Target, Putative WD repeat-containing protein C343.04c: MLDREVKFEQVIEEEEMITSFSLSKDNKFLLVNLVNQEIHLWSIEGDPKIVCKYKGHIRTRFIIRSCLGGFEQSFVASGSEDSQVYIWHRGTGELLLALPGHSGAVNCVSWSPANLHMLASASDDRTIRIWGLNPWKVNQKQKQKDQSNGITQHCNGRSVGR
Starting binder, a 78-residue minibinder: NSSEILLQEFAILPLGIIIIYFDILEKAKDENPEIVKELEGLAKEYKDIIKNTPKEEAKEKLEEILDKLEELYEEVFN

Predicted complex (target, then binder):
């Protein structure tokens, strides 16, 4: 009875069809993917408003997902039908990098919540690629922070090539 | 076995440079203007290398930039 009115406090309306979305870890932002290959970042603190837009990747046929990631979720990453993983700076909208490697459309990306220098991409080429920095250096810096969290994905810095 | 997680690619220089650069900037931007200024210099060097340097020579220069960024990262995130 009490929660029937969840106090939906905001209605966010786009001018294009929404194909996917995700919420920031701090619940302050929504990342919204649109049918016209745009990605919009909405602030949802107070009155909803678009605070940044990200463009450059390709979506014509598939649902292409994006995510926030990195330290303070300062990056936006997205798949693309041109087989690349696109990465923007969240705050400025600047396209920082397009990662080649896959041989088919990249439909989904995921940025590790525990290793802020690691993301994964999934492609129609039937592979998952894991992209990352040398996590050994970063994890050594995090030792004092907390062994009690227990769950940190570690990638050996020497794992290039099998 | 569709689970072929291909080579874990931890040393892609542009990816590493960009992630570490912005990690440092986000941490230092309101607290350490000297580090922000040093980052601005490194960003200029990076952009110049990407635009104007032959690929073989660029790798060595990008590795130097990454080394400097890693030192700053440890200074800022200590």
């Amino acid at each position: 009875m009490l929660d029937r009115e969840v106090k939906f406090e905001q209605v966010i309306e786009e001018e294009e069809m929404i194909t996917s979305f995700s919420l920031s870890k701090d619940n302050k932002f929504l990342l919204v993917n649109l049918v016209n290959q745009e990605i919009h970042l909405w602030s949802i603190e107070g009155d909803p408003k678009i605070v940044c837009k990200y463009k450059g990747h390709i979506r014509t046929r598939f649902i292409i997902r994006s995510c926030l990631g990195g330290f303070e979720q300062s990056f936006v990453a997205s798949g693309s039908e041109d087989s690349q993983v696109y990465i923007w700076h969240r705050g400025t909208g600047e396209l920082l990098l397009a990662l080649p490697g896959h041989s088919g459309a990249v439909n989904c990306v995921s940025w590790s919540p525990a290793n802020l220098h690691m993301l994964a991409s999934a492609s129609d080429d039937r592979t998952i690629r894991i992209w990352g920095l040398n996590p050994w250096k970063v994890n050594q810096k995090q030792k004092q922070k907390d062994q009690s969290n227990g769950i940190t994905q570690h990638c050996n810095g020497r794992s290039v090539g099998r | 076995n569709s689970s072929e997680i291909l080579l874990q690619e931890f040393a892609i220089l542009p990816l590493g440079i960009i992630i570490i650069y912005f990690d440092i900037l986000e941490k230092a931007k309101d607290e350490n203007p000297e580090i922000v200024k040093e980052l601005e210099g490194l960003a200029k060097e990076y952009k110049d290398i990407i635009k104007n340097t032959p690929k073989e020579e660029a790798k060595e220069k990008l590795e130097e930039i990454l080394d400097k960024l890693e030192e700053l990262y440890e200074e800022v995130f200590n």

The target belongs to the WD repeat family, whose repeats typically fold into the blades of a propeller. The shown sequence may be only one domain of it. The site combined strand residues (F75, I87, H89, L96, L97, L99, W111, L119, R129 and W131) with loop residues (F71, E72, S74, E94, P100, G101, H117 and L133), and K137 sat on a nearby helix. Much of this surface is greasy or aromatic, with a few polar and charged groups around it.

The binder met it mostly through its first helix. There, I12 lay against W131, P14 and L15 covered L97, and L15 also reached L99. I18 rested on L96 and L97, I19 on F75, W111, H117 and L133, and F22 on F75, H89 and L96. D23 touched F71 and hydrogen-bonded to H117, while E26 and K27 lay near F71. From the third helix, E70 formed a salt bridge with K137, Y73 met H117, and F77 met F71.

Structures and binding outcomes alike were computed, not measured in the lab. Each design below was built on the current lead, which at first was the starting binder.

### Design 1: positions 8 and 18

Should Q to V at position 8 and I to Y at position 18 be made together, recognition of the target was predicted to deteriorate greatly. The lead stayed as it was. In the lead, binder Q8 had no steady partner, whereas I18 sat on the target's L96 and L97. The model could not place this variant reliably, so there were no new contacts to read. One possible reason is size: tyrosine is much bulkier than isoleucine, and the space over the two leucines may not have admitted it.

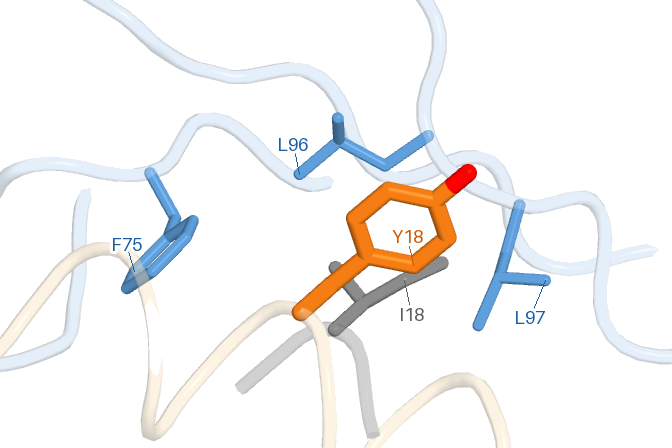
I to Y at position 18 near target residues F75, L96 and L97, with the old side chain in gray, the new one in orange and the target's residues in blue. Throughout, dashed lines are the polar contacts of just the one model drawn; the text follows the consensus of the predictions, so the two can differ.

### Design 2: positions 9 and 18

With E to F at position 9 and I to F at position 18, binding was predicted to weaken greatly, and the lead was kept. E9 had made no steady contact, and I18 still covered L96 and L97. Again the variant had no dependable placement. Phenylalanine lacks tyrosine's hydroxyl, so polarity alone would not account for both failures at position 18. Bulk remains a plausible shared cause, although each design also carried a second replacement.

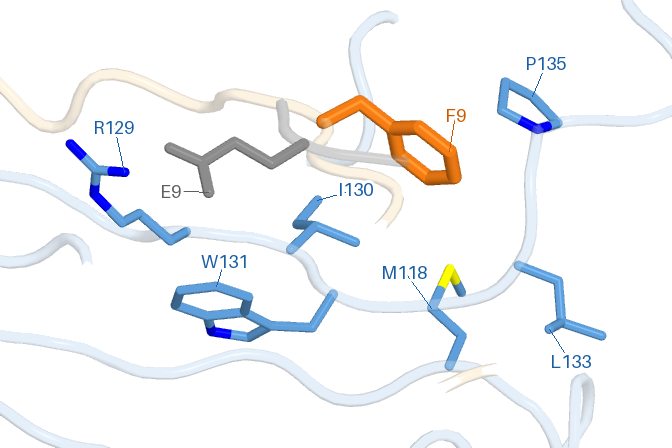
E to F at position 9, with target residues M118, R129, I130, W131, L133 and P135.

### Design 3: positions 9 and 12

Binding with E to D at position 9 and I to L at position 12 was predicted to improve, and this design became the current lead. D9, like E9, touched nothing steadily. L12 kept the contact with the target's W131 that I12 had made, while the binder as a whole shifted its placement. Leucine and isoleucine are equally greasy but differently branched, so a slightly better fit against the tryptophan is possible. The contacts do not show which replacement mattered.

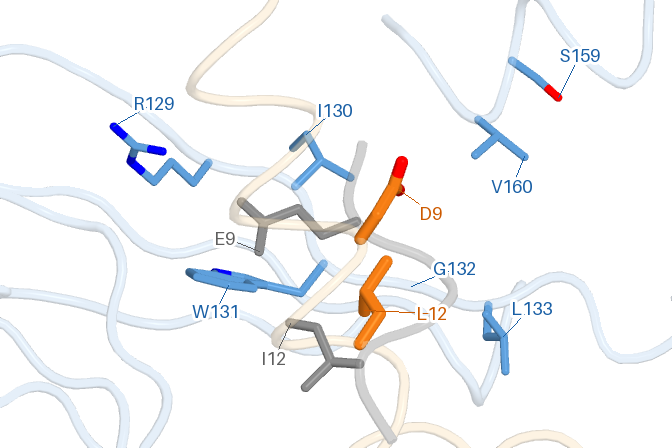
I to L at position 12 and E to D at position 9, with target residues R129, I130, W131, G132, L133, S159 and V160.

### Design 4: positions 19 and 23

Were I to F at position 19 and D to A at position 23 introduced, recognition of the target was predicted to deteriorate greatly, so the lead did not change. F19 held on to F75, W111 and H117 and added L119. A23 still touched F71 but lost D23's hydrogen bond to H117, and Y73 also came away from that histidine. Gains by L15 on W131 and I18 on F75 did not make up for this. Alanine has no polar group in its side chain with which to replace the lost bond, which makes position 23 a suspect, though this design alone could not convict it.

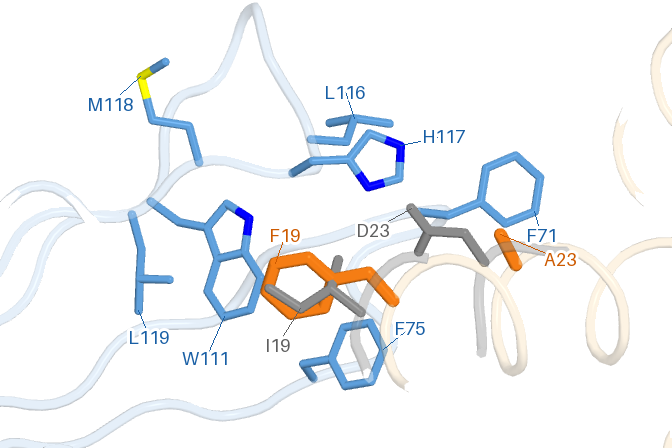
I to F at position 19 and D to A at position 23, with target residues F71, F75, W111, L116, H117, M118 and L119.

### Design 5: positions 12, 38 and 70

With L to N at position 12, E to K at position 38 and E to L at position 70, binding was predicted to hold about steady. The lead was retained. N12 only grazed W131 and G132, where L12 had made a firm contact. Position 38 touched nothing before or after, and L70 gave up E70's contacts with K137 and V138. Meanwhile the binder shifted, bringing L15 onto W131 and I20 onto H117. These new greasy contacts may have offset the losses, so the level result does not prove that each replacement was harmless.

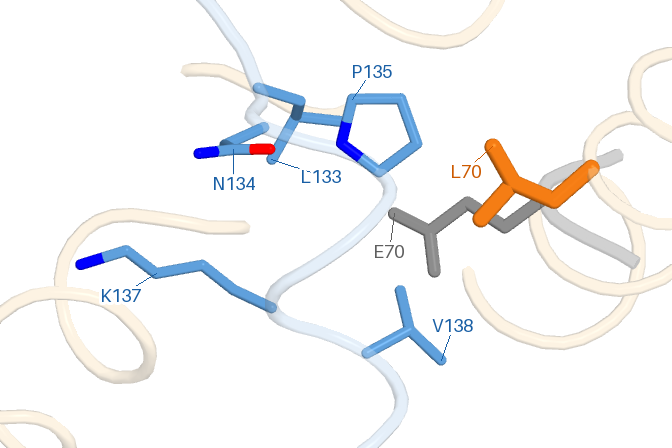
E to L at position 70, with target residues L133, N134, P135, K137 and V138.

### Design 6: positions 14, 19 and 22

Binding with P to R at position 14, I to F at position 19 and F to Y at position 22 was predicted to improve, and this design became the current lead. R14 made a firmer contact with L97 than P14 had. F19 covered F75, W111, H117 and L133, while Y22 kept F75, H89 and L96. Elsewhere A11 reached P100, I18 reached F75 and D23 packed against H117, although Y73 lost its firm hold there. The added aromatic ring at position 19 may suit a pocket lined by F75 and W111, but the three replacements were not separated. F19 had also appeared in the failed fourth design, this time without the loss of D23.

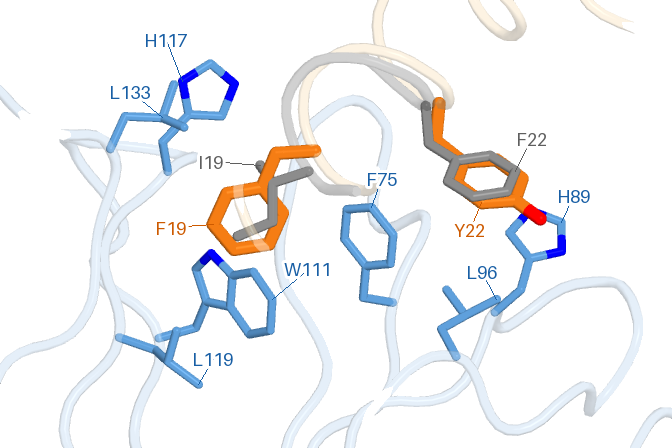
I to F at position 19 and F to Y at position 22, with target residues F75, H89, L96, W111, H117, L119 and L133.

### Design 7: positions 9 and 14

Should D to S at position 9 and R to Y at position 14 be made, recognition of the target was predicted to deteriorate greatly; the lead stood. S9 had no steady contact, just like D9, and Y14 still lay on L97. The damage showed elsewhere: as the binder shifted, L12 lost W131 and I18 lost F75, while F19 picked up I87 and L119. Tyrosine's rigid ring may be harder to accommodate than arginine's flexible chain, but the loss of charge at position 9 could also have contributed.

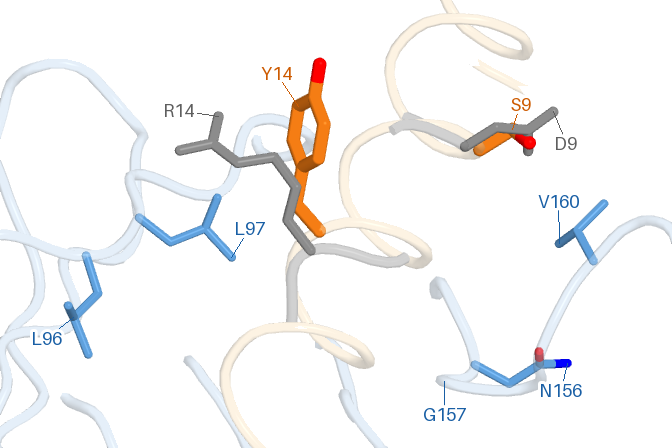
R to Y at position 14 and D to S at position 9, with target residues L96, L97, N156, G157 and V160.

### Design 8: positions 8, 19 and 22

With Q to L at position 8, F to H at position 19 and Y to V at position 22, binding was predicted to weaken greatly, and the lead was kept. Q8 had lightly brushed P100, G101, R129 and W131. F19 and Y22, by contrast, were central, covering F75 between them along with W111, H117, L133, H89 and L96. No reliable placement emerged for the variant. Histidine is more polar than phenylalanine, and valine is smaller than tyrosine and has no ring, so both central positions probably lost greasy or aromatic cover.

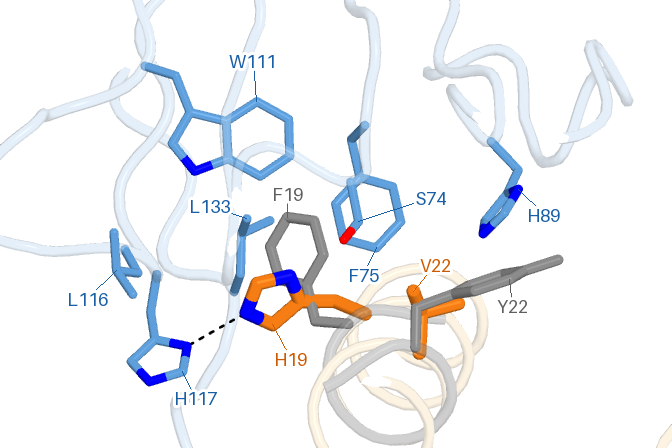
F to H at position 19 and Y to V at position 22, with target residues S74, F75, H89, W111, L116, H117 and L133.

### Design 9: positions 23 and 70

Binding with D to A at position 23 and E to M at position 70 was predicted to worsen, though not as drastically as in the previous design. The lead remained in place. A23 kept F71 but lost both the packing and the hydrogen bond that D23 had made with H117. M70, being uncharged, could not keep E70's salt bridge with K137. Losing a polar partner for H117 is a likely part of the cost, but two interactions vanished at once.

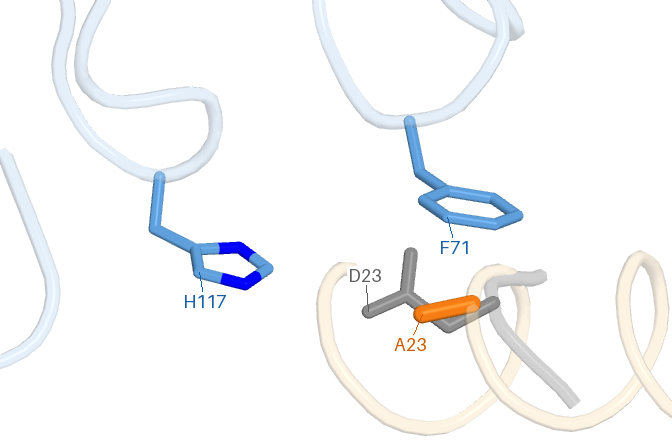
D to A at position 23, with target residues F71 and H117.

### Design 10: positions 9, 15 and 22

Should D to N at position 9, L to A at position 15 and Y to D at position 22 be combined, recognition of the target was predicted to deteriorate greatly. The lead did not change. D9 had no steady partner, but L15 covered L97 and L99, and Y22 covered F75, H89 and L96. The model gave no trustworthy placement for the variant. Alanine offers far less greasy surface than leucine, and aspartate puts a charge where a ring had been, so a loss of cover at both contact positions is a reasonable inference.

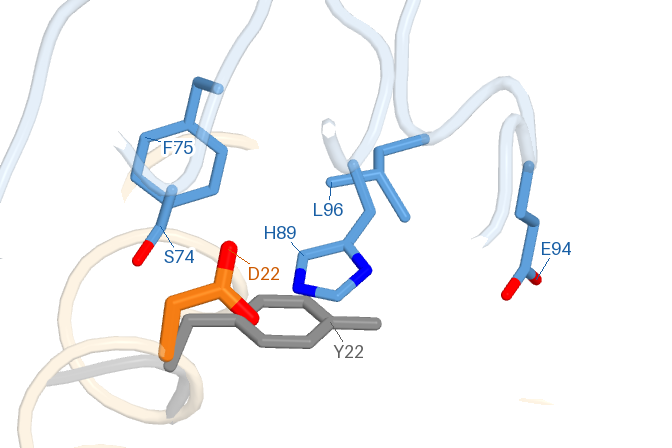
Y to D at position 22, with the variant laid onto the earlier design's pose, and target residues S74, F75, H89, E94 and L96.

### Design 11: positions 23 and 26

With D to E at position 23 and E to D at position 26, binding was predicted to weaken, and the lead was retained. Both replacements kept the negative charge and altered only side-chain length. E23 preserved the contacts with F71 and H117, including the hydrogen bond. D26 still touched F71 but no longer E72, and F77 lost F71. Length may therefore matter here as well as charge, with the visible losses lying nearer position 26 than position 23.

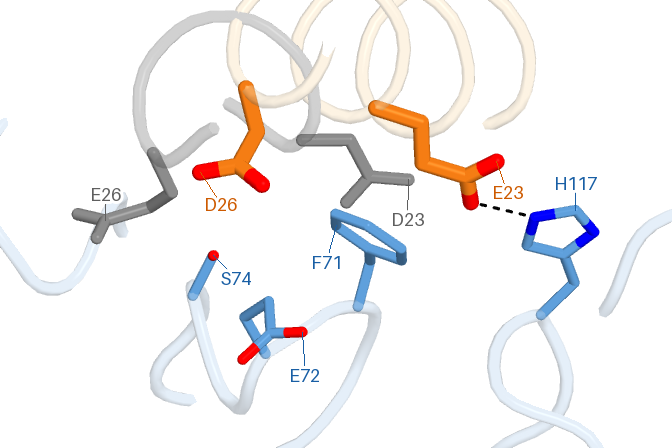
D to E at position 23 and E to D at position 26, with target residues F71, E72, S74 and H117.

### Design 12: positions 16, 19 and 47

Binding with G to D at position 16, F to W at position 19 and K to R at position 47 was predicted to worsen greatly, leaving the lead unchanged. Some contacts looked richer: D16 met L133 and formed a salt bridge with K137, and W19 kept all of F19's partners and added G132. Yet R47 lost K47's salt bridge with E94, and D23 lost its packing on F71 and H117. Added bulk at positions 16 and 19 may have displaced D23, a reminder that more contacts at one spot need not mean a better interface.

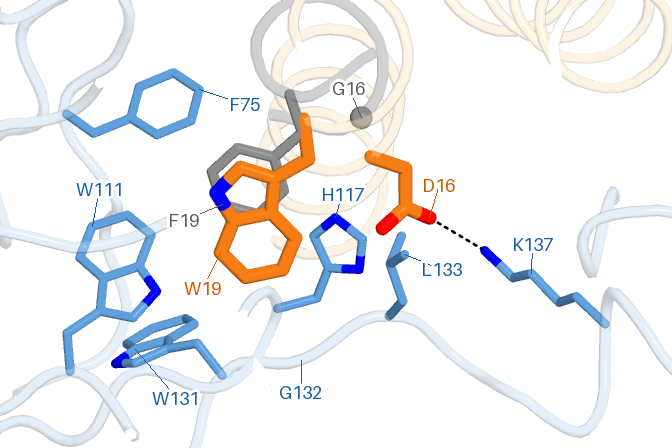
F to W at position 19 and G to D at position 16, with target residues F75, W111, H117, W131, G132, L133 and K137.

### Design 13: positions 8, 27 and 73

Should Q to M at position 8, K to R at position 27 and Y to L at position 73 be made, recognition of the target was predicted to continue nearly unaltered. The lead stayed. M8 settled firmly on W131, and L7 gained P100. Against that, R27 barely met F71, L73 lost Y73's faint touch on H117, D23 lost its packing on F71 and H117, and E26 lost E72. Methionine's greasy side chain suits a tryptophan, and that gain may have balanced the losses.

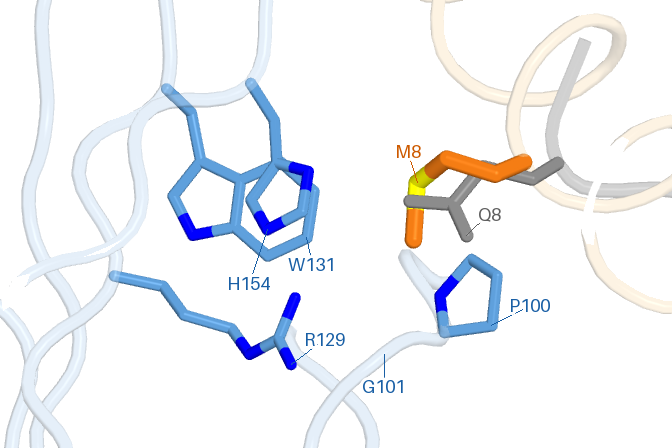
Q to M at position 8, with target residues P100, G101, R129, W131 and H154.

### Design 14: positions 8, 15 and 27

With Q to H at position 8, L to A at position 15 and K to S at position 27, binding was predicted to weaken greatly, and the lead was kept. H8 gained W131, as M8 had. But A15 gave up L97 and L99 for L133, and S27 lost F71. The binder shifted, and contacts from I18 to F75, D23 to H117 and E26 to E72 disappeared, while F19 gained I87. Shrinking leucine to alanine probably uncovered part of the greasy patch, although the other two replacements may have added to the harm.

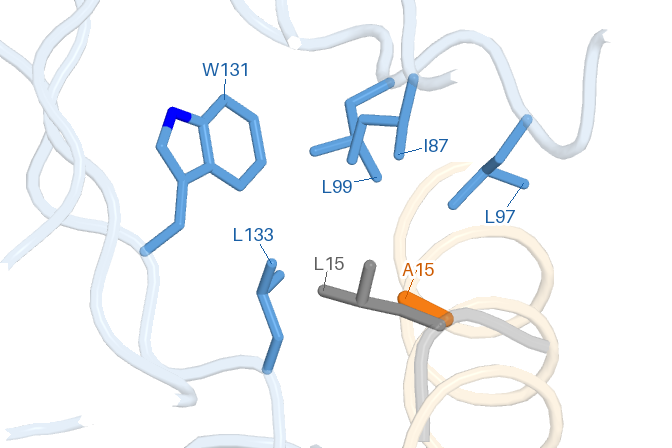
L to A at position 15, with target residues I87, L97, L99, W131 and L133.

### Design 15: positions 19, 23 and 70

Binding with F to K at position 19, D to A at position 23 and E to Q at position 70 was predicted to worsen greatly; the lead held its place. K19 exchanged all of F19's packing for one hydrogen bond to H117. A23 scarcely met F71, and Q70 traded the K137 salt bridge for W136 and a hydrogen bond to N139. E26 also lost E72. A charged lysine is poorly suited to a pocket lined by greasy and aromatic groups, which probably accounts for some of the drop.

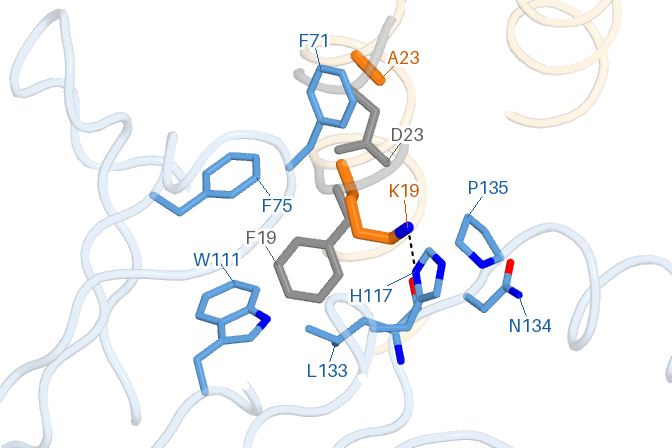
F to K at position 19 and D to A at position 23, with target residues F71, F75, W111, H117, L133, N134 and P135.

### Design 16: positions 25 and 70

Should L to F at position 25 and E to M at position 70 be made, recognition of the target was predicted to continue about unaltered, and the lead was not replaced. Position 25 made no steady contact before or after. M70 lost the salt bridge with K137, and E26 lost E72. A salt bridge often repays little, because both charges must give up some of their water, which may be why its loss went almost unnoticed. This also sharpens the ninth design: the same replacement at position 70 was tolerated here, so D to A at position 23 becomes the likelier source of that decline.

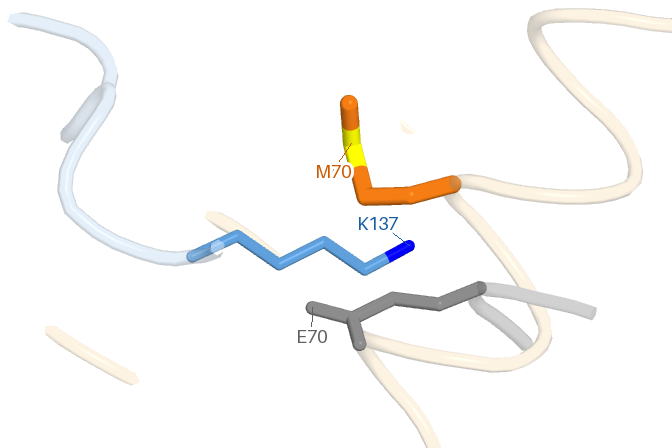
E to M at position 70, with target residue K137.

### The best design and what the target wants

The sixth design remained the overall best, and its predicted binding was far better than the starting binder's. It carried D9, L12, R14, F19 and Y22: NSSEILLQDFALLRLGIIFIYYDILEKAKDENPEIVKELEGLAKEYKDIIKNTPKEEAKEKLEEILDKLEELYEEVFN

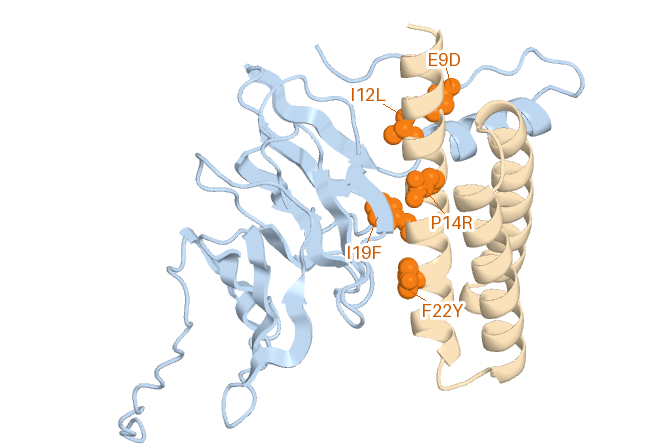
The whole final complex, with the target in pale blue, the binder in pale orange and the side chains that differ from the start as orange spheres.

The predictions favor a greasy first helix with a well-placed acid near its end. Position 19 carries the center, against F75, W111, H117 and L133. Isoleucine served there and phenylalanine sat in the best design, while designs with histidine, lysine or the larger tryptophan fell sharply, always alongside other replacements. Position 22 favors an aromatic ring over F75, H89 and L96; both phenylalanine and tyrosine worked, and designs with valine or aspartate did not.

Around that center, position 15 appears to need leucine's full size over L97 and L99, since both designs with alanine failed badly. Position 18 favors isoleucine over L96 and L97, and larger rings are best avoided. Leucine at position 12 suits W131, though asparagine was tolerated when other contacts shifted. Arginine at position 14 lies well along L97, whereas the design with tyrosine there did poorly.

At position 23, aspartate is the safest choice, packing on F71 and H117 and hydrogen-bonding to H117. Every design with alanine there declined, and the one with glutamate did too, though it also shortened position 26. Keeping glutamate at position 26, near F71 and E72, is therefore prudent but not proven.

The edges look more forgiving. Losing the salt bridge from position 70 to K137 cost little when position 23 was intact, and methionine at position 8 was acceptable against W131. The general lesson is to protect the greasy center and its neighboring acid first, and to treat extra contacts at the rim as a bonus.